Fitting a minibinder to a hemerythrin-like protein

The surface this binder covers is a stretch of helices on a hemerythrin-like domain-containing protein from Eubacteriales. Greasy side chains lie at either end, with glycines and threonines between them and a few polar residues at the rim. No experimental measurements are involved: every structure and binding effect here is a computational prediction.

The target: MERNNEGAEPMINEMVRKHHQQIRRAIQELQEDVYQEQEVVNNQLWIALRIGTLTGILNVHLKYEDEQLYPYLLQHPREEVRAISKVFKKEMGDLSLIFESYKDKYLKKPDELVKNSSQFIIDTNSILYEISKRVEKEEHELFPLLD

The 70-residue starting binder: MSRRAREAERKVERLRREVRENPDEAPRRIYEFLRRPDAKADLEEFLEIAIDRGDPKGAAFANAVLSVAN

Modelled complex:
């Protein structure tokens, strides 16, 4: 009988959906700033602020997933849930490393952003797409298992 | 919570309020804050507090300011 954390599933679902809304909004705001090279060069401060904003939201979300969501799911009684959760946790770890490399390239070396603004736009759109895709997978593949 | 953490929280919340109330001056206010010798440590302390409390908006603000500190 599955009694462990039965009262936690509605709270976990609500919390993760709230984080997802904040992530989507932060992604949208950053996308609005990085659509062409001249805007990137002219708005470097605001772009760095937007990337930092997304980072902070993701840090809270990822900590919640590491400490609450995935410990629960990896010990779930159903093998299907454990298997999907293992894949999703690995994908989260891989995406986090990619995002850290992206920030190292463009925030720790500001001349790279100006010098390679077209590549910066490409890389930014790529990482934002991957984050959005992860949010969508969680909502369509993982969250139905929490009901 | 330590005295250091409470002081860091108060300083960063003041900056956050100033930026919210006058967005046009936000770059100037942020760079003035960052000239203080304790600024980075205060932001990192506040960020850790925000993450521990599950406060995405607070973490977002602290990380945004840290991202322009180089």
């Amino acid at each position: 009988m599955e009694r462990n954390n039965e009262g936690a599933e509605p709270m976990i679902n609500e919390m993760v959906r709230k984080h997802h809304q904040q992530i989507r909004r932060a992604i949208q705001e950053l996308q609005e700033d990085v659509y062409q090279e001249q805007e990137v060069v002219n708005n470097q401060l605001w772009i760095a602020l937007r990337i930092g904003t997304l980072t902070g939201i993701l840090n809270v979300h990822l900590k919640y997933e590491d400490e609450q969501l995935y410990p629960y799911l990896l010990q779930h009684p159903r093998e299907e849930v454990r298997a999907i959760s293992k894949v999703f946790k690995k994908e989260m770890g891989d995406l986090s490393l990619i995002f850290e490399s992206y920030k190292d390239k463009y925030l720790k070396k500001p001349d790279e952003l100006v010098k390679n603004s077209s590549q910066f736009i490409i890389d930014t759109n790529s990482i934002l797409y991957e984050i959005s895709k992860r949010v969508e997978k969680e909502e369509h593949e993982l969250f139905p298992l929490l009901d | 919570m330590s005295r250091r953490a409470r002081e860091a929280e108060r300083k960063v919340e003041r900056l956050r309020r100033e930026v919210r109330e006058n967005p046009d001056e936000a770059p100037r206010r942020i760079y003035e804050f960052l000239r203080r010798p304790d600024a980075k440590a205060d932001l990192e302390e506040f960020l850790e507090i925000a993450i521990d409390r599950g406060d995405p908006k607070g973490a977002a603000f602290a990380n945004a300011v840290l991202s322009v500190a180089n």

The binder's fourth helix makes most of the contact, running from P56, beside target Q22, I57 and V60, to V68, beside target L45, A48 and L49. From helix 2, P27 and Y31 reach target L45, while helix 3 offers I51 and D52 to target K63. Each mutant is made from the current lead, initially this design, and compared with it.

True or false: with P56S+A64E, the binder is predicted to bind less well than the current lead. True, and by a wide margin. The mutant has no reliable docked position. Serine gives up the ring that rests on target Q22, I57 and V60, and glutamate brings a charge to the greasy target L49. Either could be responsible.

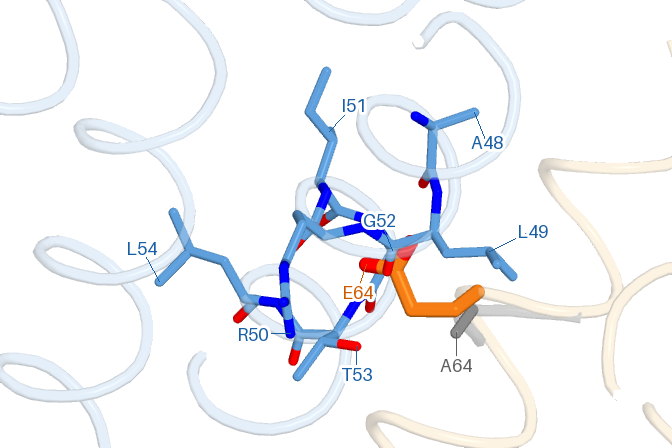
A64E, with the mutant laid onto the earlier design's pose, near target L49, G52 and T53; in close-ups the old side chain is gray, the new one orange and the target blue. Only one of the repeated predictions is pictured each time, with dashes for its possible hydrogen bonds; the text follows the consensus of the predictions, so the two can differ.

Does S67A+V68L weaken or strengthen the modelled association? It weakens it greatly. A67 settles against target A48, which serine only grazed, but L68 loses A48 while keeping L45 and L49. Binder P27 also comes away from target L45 and W46, so the longer leucine may be nudging helix 2 aside, though the two substitutions are not separated.

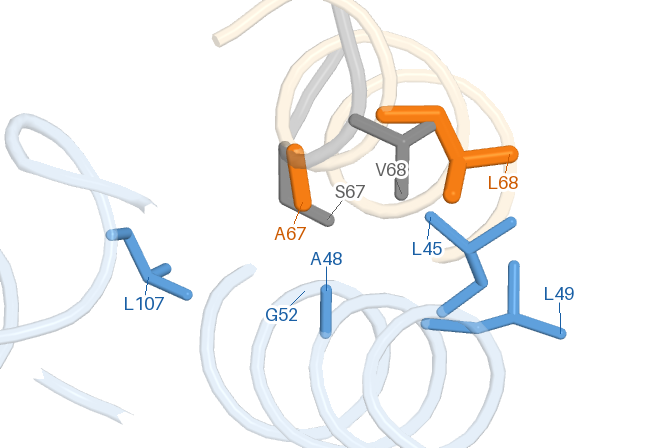
S67A+V68L beside target L45, A48, L49, G52 and L107.

What is the expected affinity change for P27I? An increase. Isoleucine meets the same target residues as proline, L45 and W46, and its branched hydrocarbon probably covers them better. Elsewhere, binder N63 trades packing on target G52 for a hydrogen bond to its backbone, and binder V68 slips off target L45. This mutant becomes the current lead.

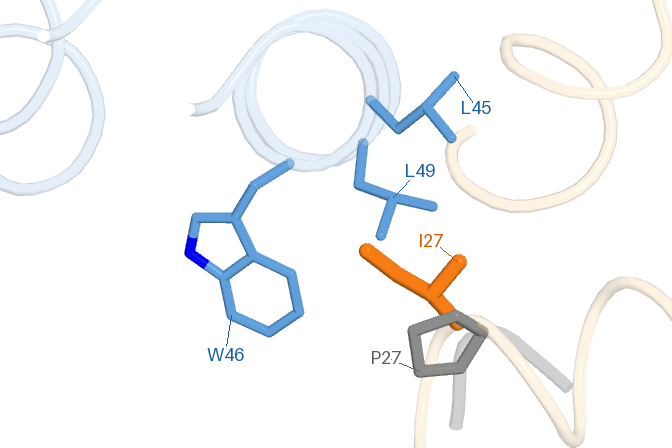
P27I beside target L45, W46 and L49.

True or false: V68N lowers predicted binding. True, drastically. Valine lies against target A48 and L49, whereas the asparagine mutant cannot be placed with confidence. The two side chains are similar in size, which suggests that the trouble is a polar amide on a nonpolar patch.

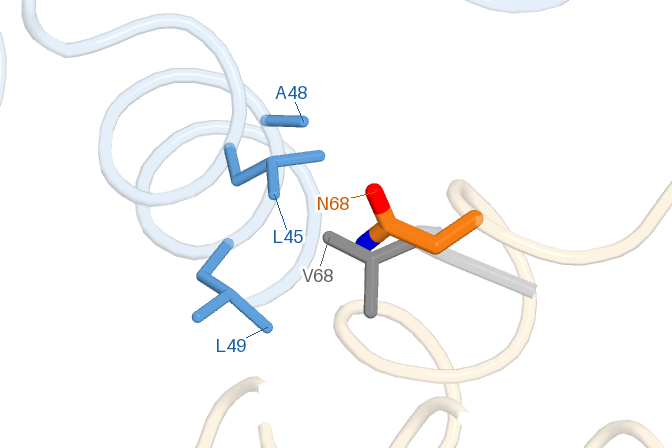
V68N near target L45, A48 and L49.

Does A64W weaken or strengthen the predicted association? It weakens it severely, leaving no dependable binding arrangement. Alanine's methyl group sits directly against target L49. Tryptophan is hydrophobic too, but there is probably no room for its rings between the helices.

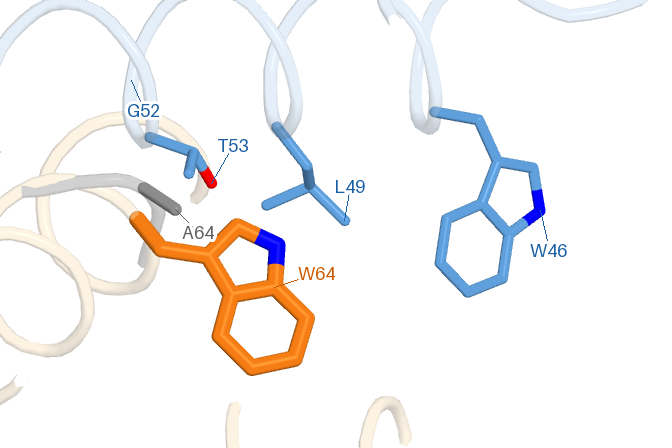
A64W near target W46, L49, G52 and T53.

What happens to the expected affinity with I51L+A60R? It falls steeply, and the docking becomes uncertain. In the current lead, I51 touches target V60 and K63, and A60 tucks against target T53 and I57. A long, charged arginine in that snug spot is the likelier culprit, but the leucine is not tested alone.

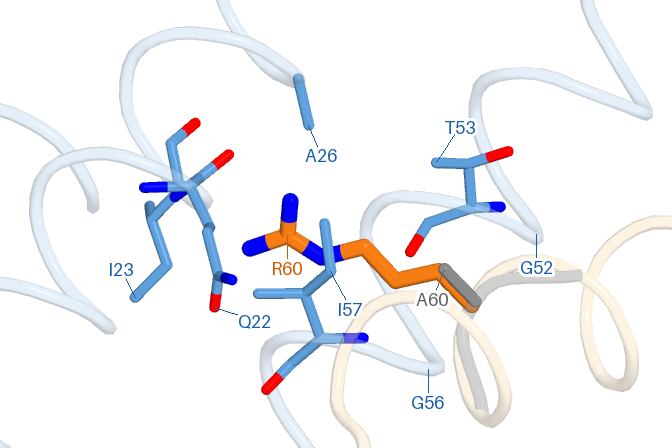
A60R, with the mutant laid onto the earlier design's pose, near target T53, G56 and I57.

True or false: F46V leaves the binder with poorer predicted binding. False; it is predicted to bind better. Neither side chain at this helix 3 position keeps contact with the target. Binder I27 gains target L49 and binder N63 loses target G56, so the smaller residue may let the binder's helices settle differently. F46V is carried forward.

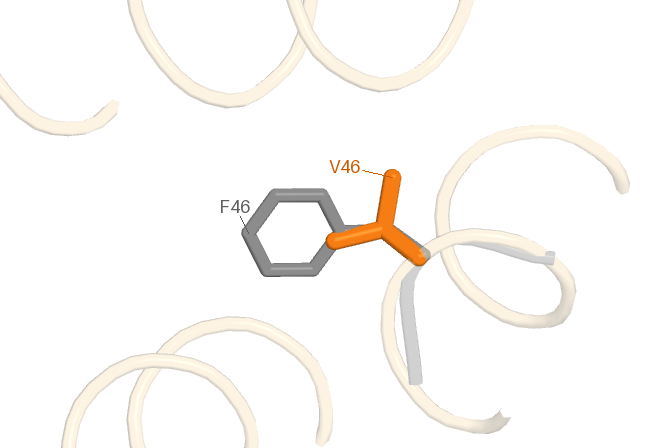
F46V, with no target residue close enough to draw.

Does P56N+K57E strengthen or weaken the computed association? It weakens it sharply. N56 makes a hydrogen bond to target Q22 and still touches V60, but loses I57. E57 gives up lysine's faint contact with target Q22. The new bond apparently cannot repay the lost packing, although the charge reversal may also cost something.

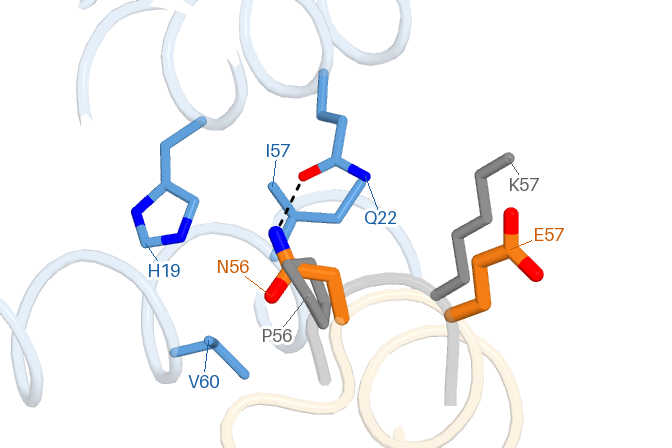
P56N+K57E beside target H19, Q22, I57 and V60.

What affinity change is expected from I27L+V68L? None to speak of. L27 covers target L45, W46 and L49 just as isoleucine does, and L68 adds L45 to valine's contact with L49. Position 27 holds on this time, so the earlier loss with V68L may have depended on its surroundings. Neither substitution is kept.

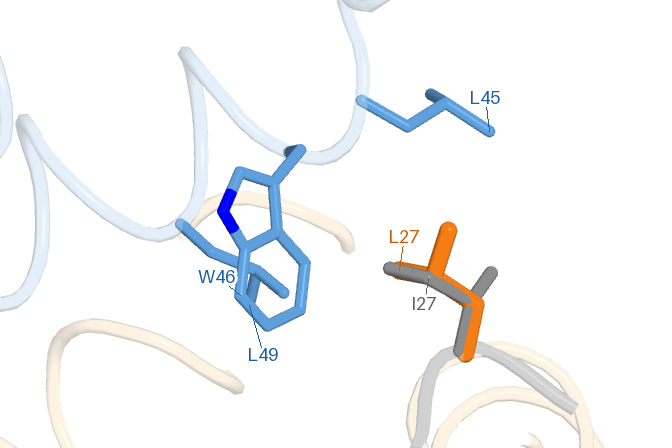
I27L beside target L45, W46 and L49.

True or false: with N63E+S67A, the binder no longer matches the current lead's predicted binding. False; the prediction improves. N63 touches target T55 and bonds to the G52 backbone. The longer E63 instead lies across target G52, T55 and G56 and hydrogen-bonds to N59, while A67 firms up the contact with target A48. Glycines leave an open surface that plausibly suits glutamate's stem, but the credit belongs to the pair, and both join the current lead.

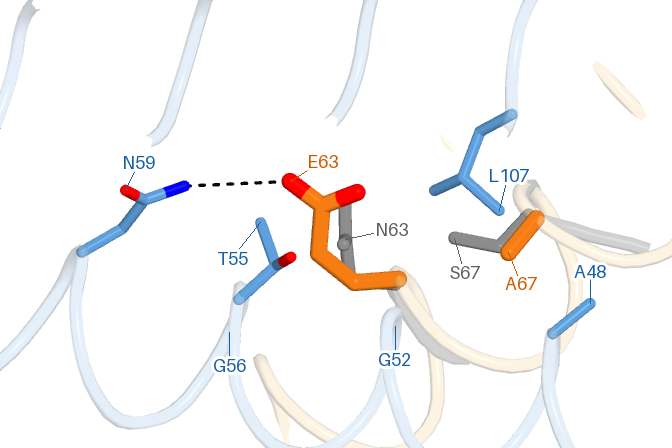
N63E+S67A beside target A48, G52, T55, G56 and N59.

Does E9L weaken or strengthen the modelled association? Neither. This helix 1 position has no lasting contact with the target as glutamate or leucine, so the added hydrophobic surface presumably finds no partner there. E9 stays.

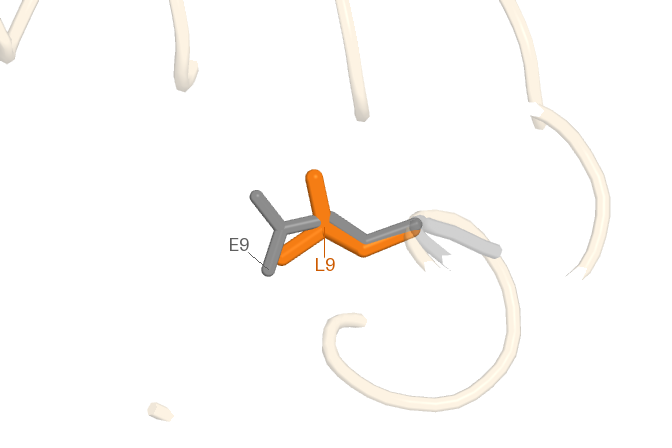
E9L, with no target residue within drawing range.

What is the expected affinity change for V68I? Essentially none. Isoleucine reaches target L45 and A48 as well as valine's partner, L49. The position seems to accept a slightly larger aliphatic residue, but the wider contact brings no clear gain, and valine remains.

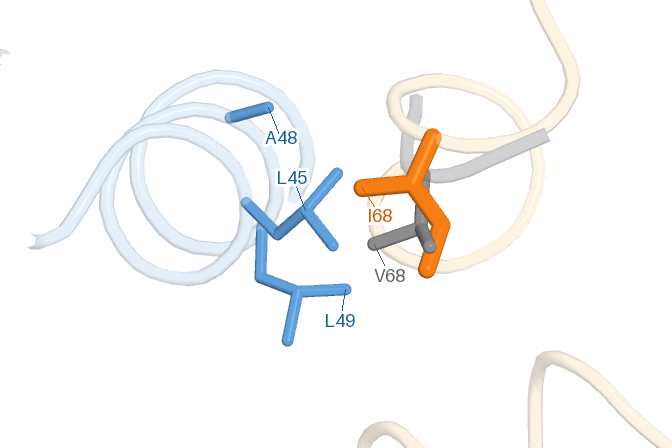
V68I beside target L45, A48 and L49.

True or false: P56G reduces predicted binding. True. Proline rests on target Q22, I57 and V60, which glycine only brushes. Losing the ring removes nonpolar surface and may also loosen the start of helix 4. The current lead keeps its proline.

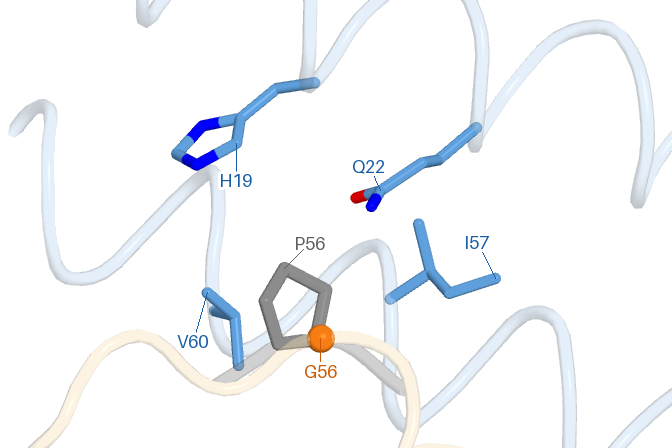
P56G beside target H19, Q22, I57 and V60.

Does I27M+A64V weaken or strengthen the predicted association? It weakens it heavily, with no trustworthy docking left. Flexible methionine replaces the isoleucine on target L45, W46 and L49, and branched valine replaces the alanine on L49. Given the tryptophan result, crowding at position 64 is a reasonable guess, though methionine may contribute.

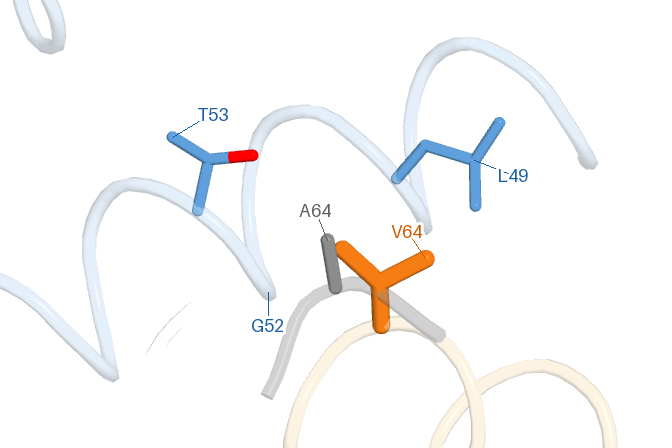
A64V near target L49, G52 and T53.

How does R20E change the expected affinity? Hardly at all. It reverses a charge on helix 1, but neither arginine nor glutamate engages the target steadily, which probably explains the indifference. R20 is retained.

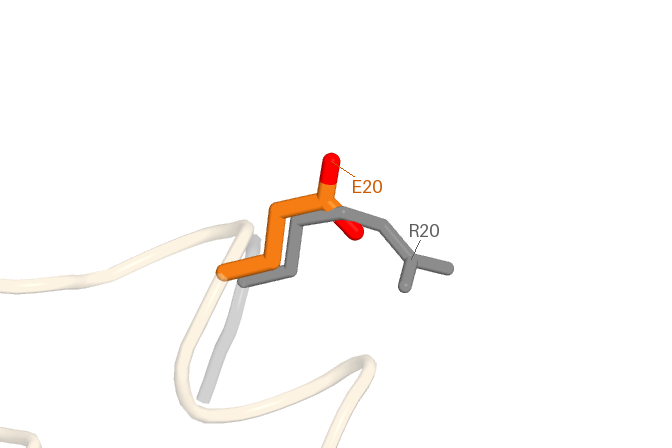
R20E, with no target residue near enough to show.

True or false: E45I makes the binder a weaker predicted partner. False; it does about as well. Although it neighbors binder position 46 on helix 3, this site makes no sustained target contact with either side chain, and the substitution is left behind.

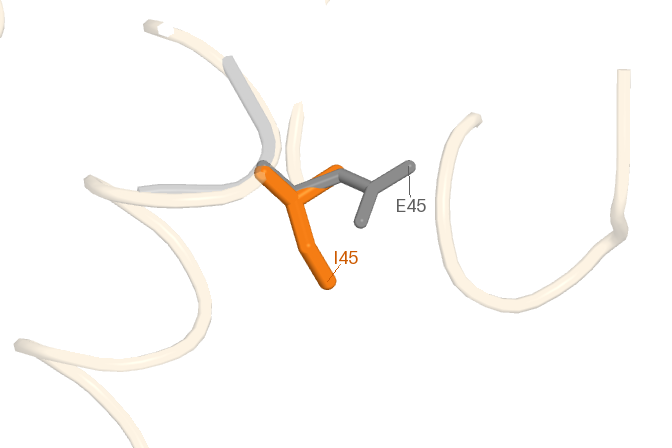
E45I, with no target residue close enough to appear.

The best design overall carries P27I+F46V+N63E+S67A. It is predicted to bind far better than the start, with a confidently modelled interface.

Its sequence: MSRRAREAERKVERLRREVRENPDEAIRRIYEFLRRPDAKADLEEVLEIAIDRGDPKGAAFAEAVLAVAN

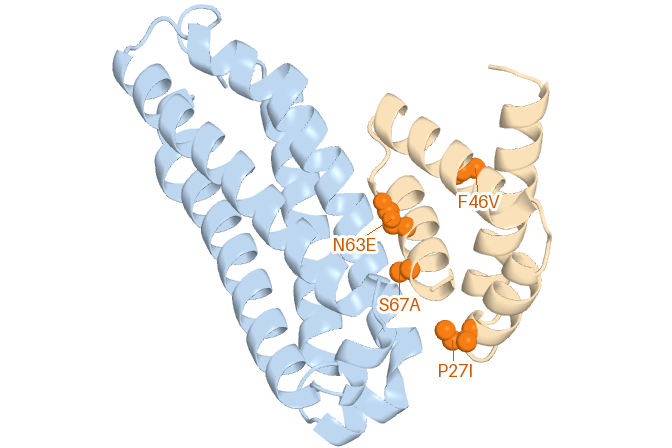
The final complex, with the target pale blue, the binder pale orange and the side chains that differ from the start as orange spheres.

The predictions favor aliphatic cover for the target's L45, W46 and L49 patch. Isoleucine suits binder position 27, with I30 also touching target L49. Position 68 takes valine or isoleucine, and leucine in some settings, but not asparagine. At the other end of helix 4, they favor keeping proline at 56 against target Q22, I57 and V60.

Between those ends, the predictions favor a low profile, with alanines retained at binder positions 60 and 64. Every mutant that enlarges either fares far worse, though only A64W is tested alone. Glutamate at 63, reaching across the target's glycines to N59, is favored together with alanine at 67, and valine at 46 seems to help indirectly. The substitutions at 9, 20 and 45, which make no steady target contact, offer no predicted gain. The main things to avoid are bulk where the helices meet closely and polar groups on the target's greasy patches.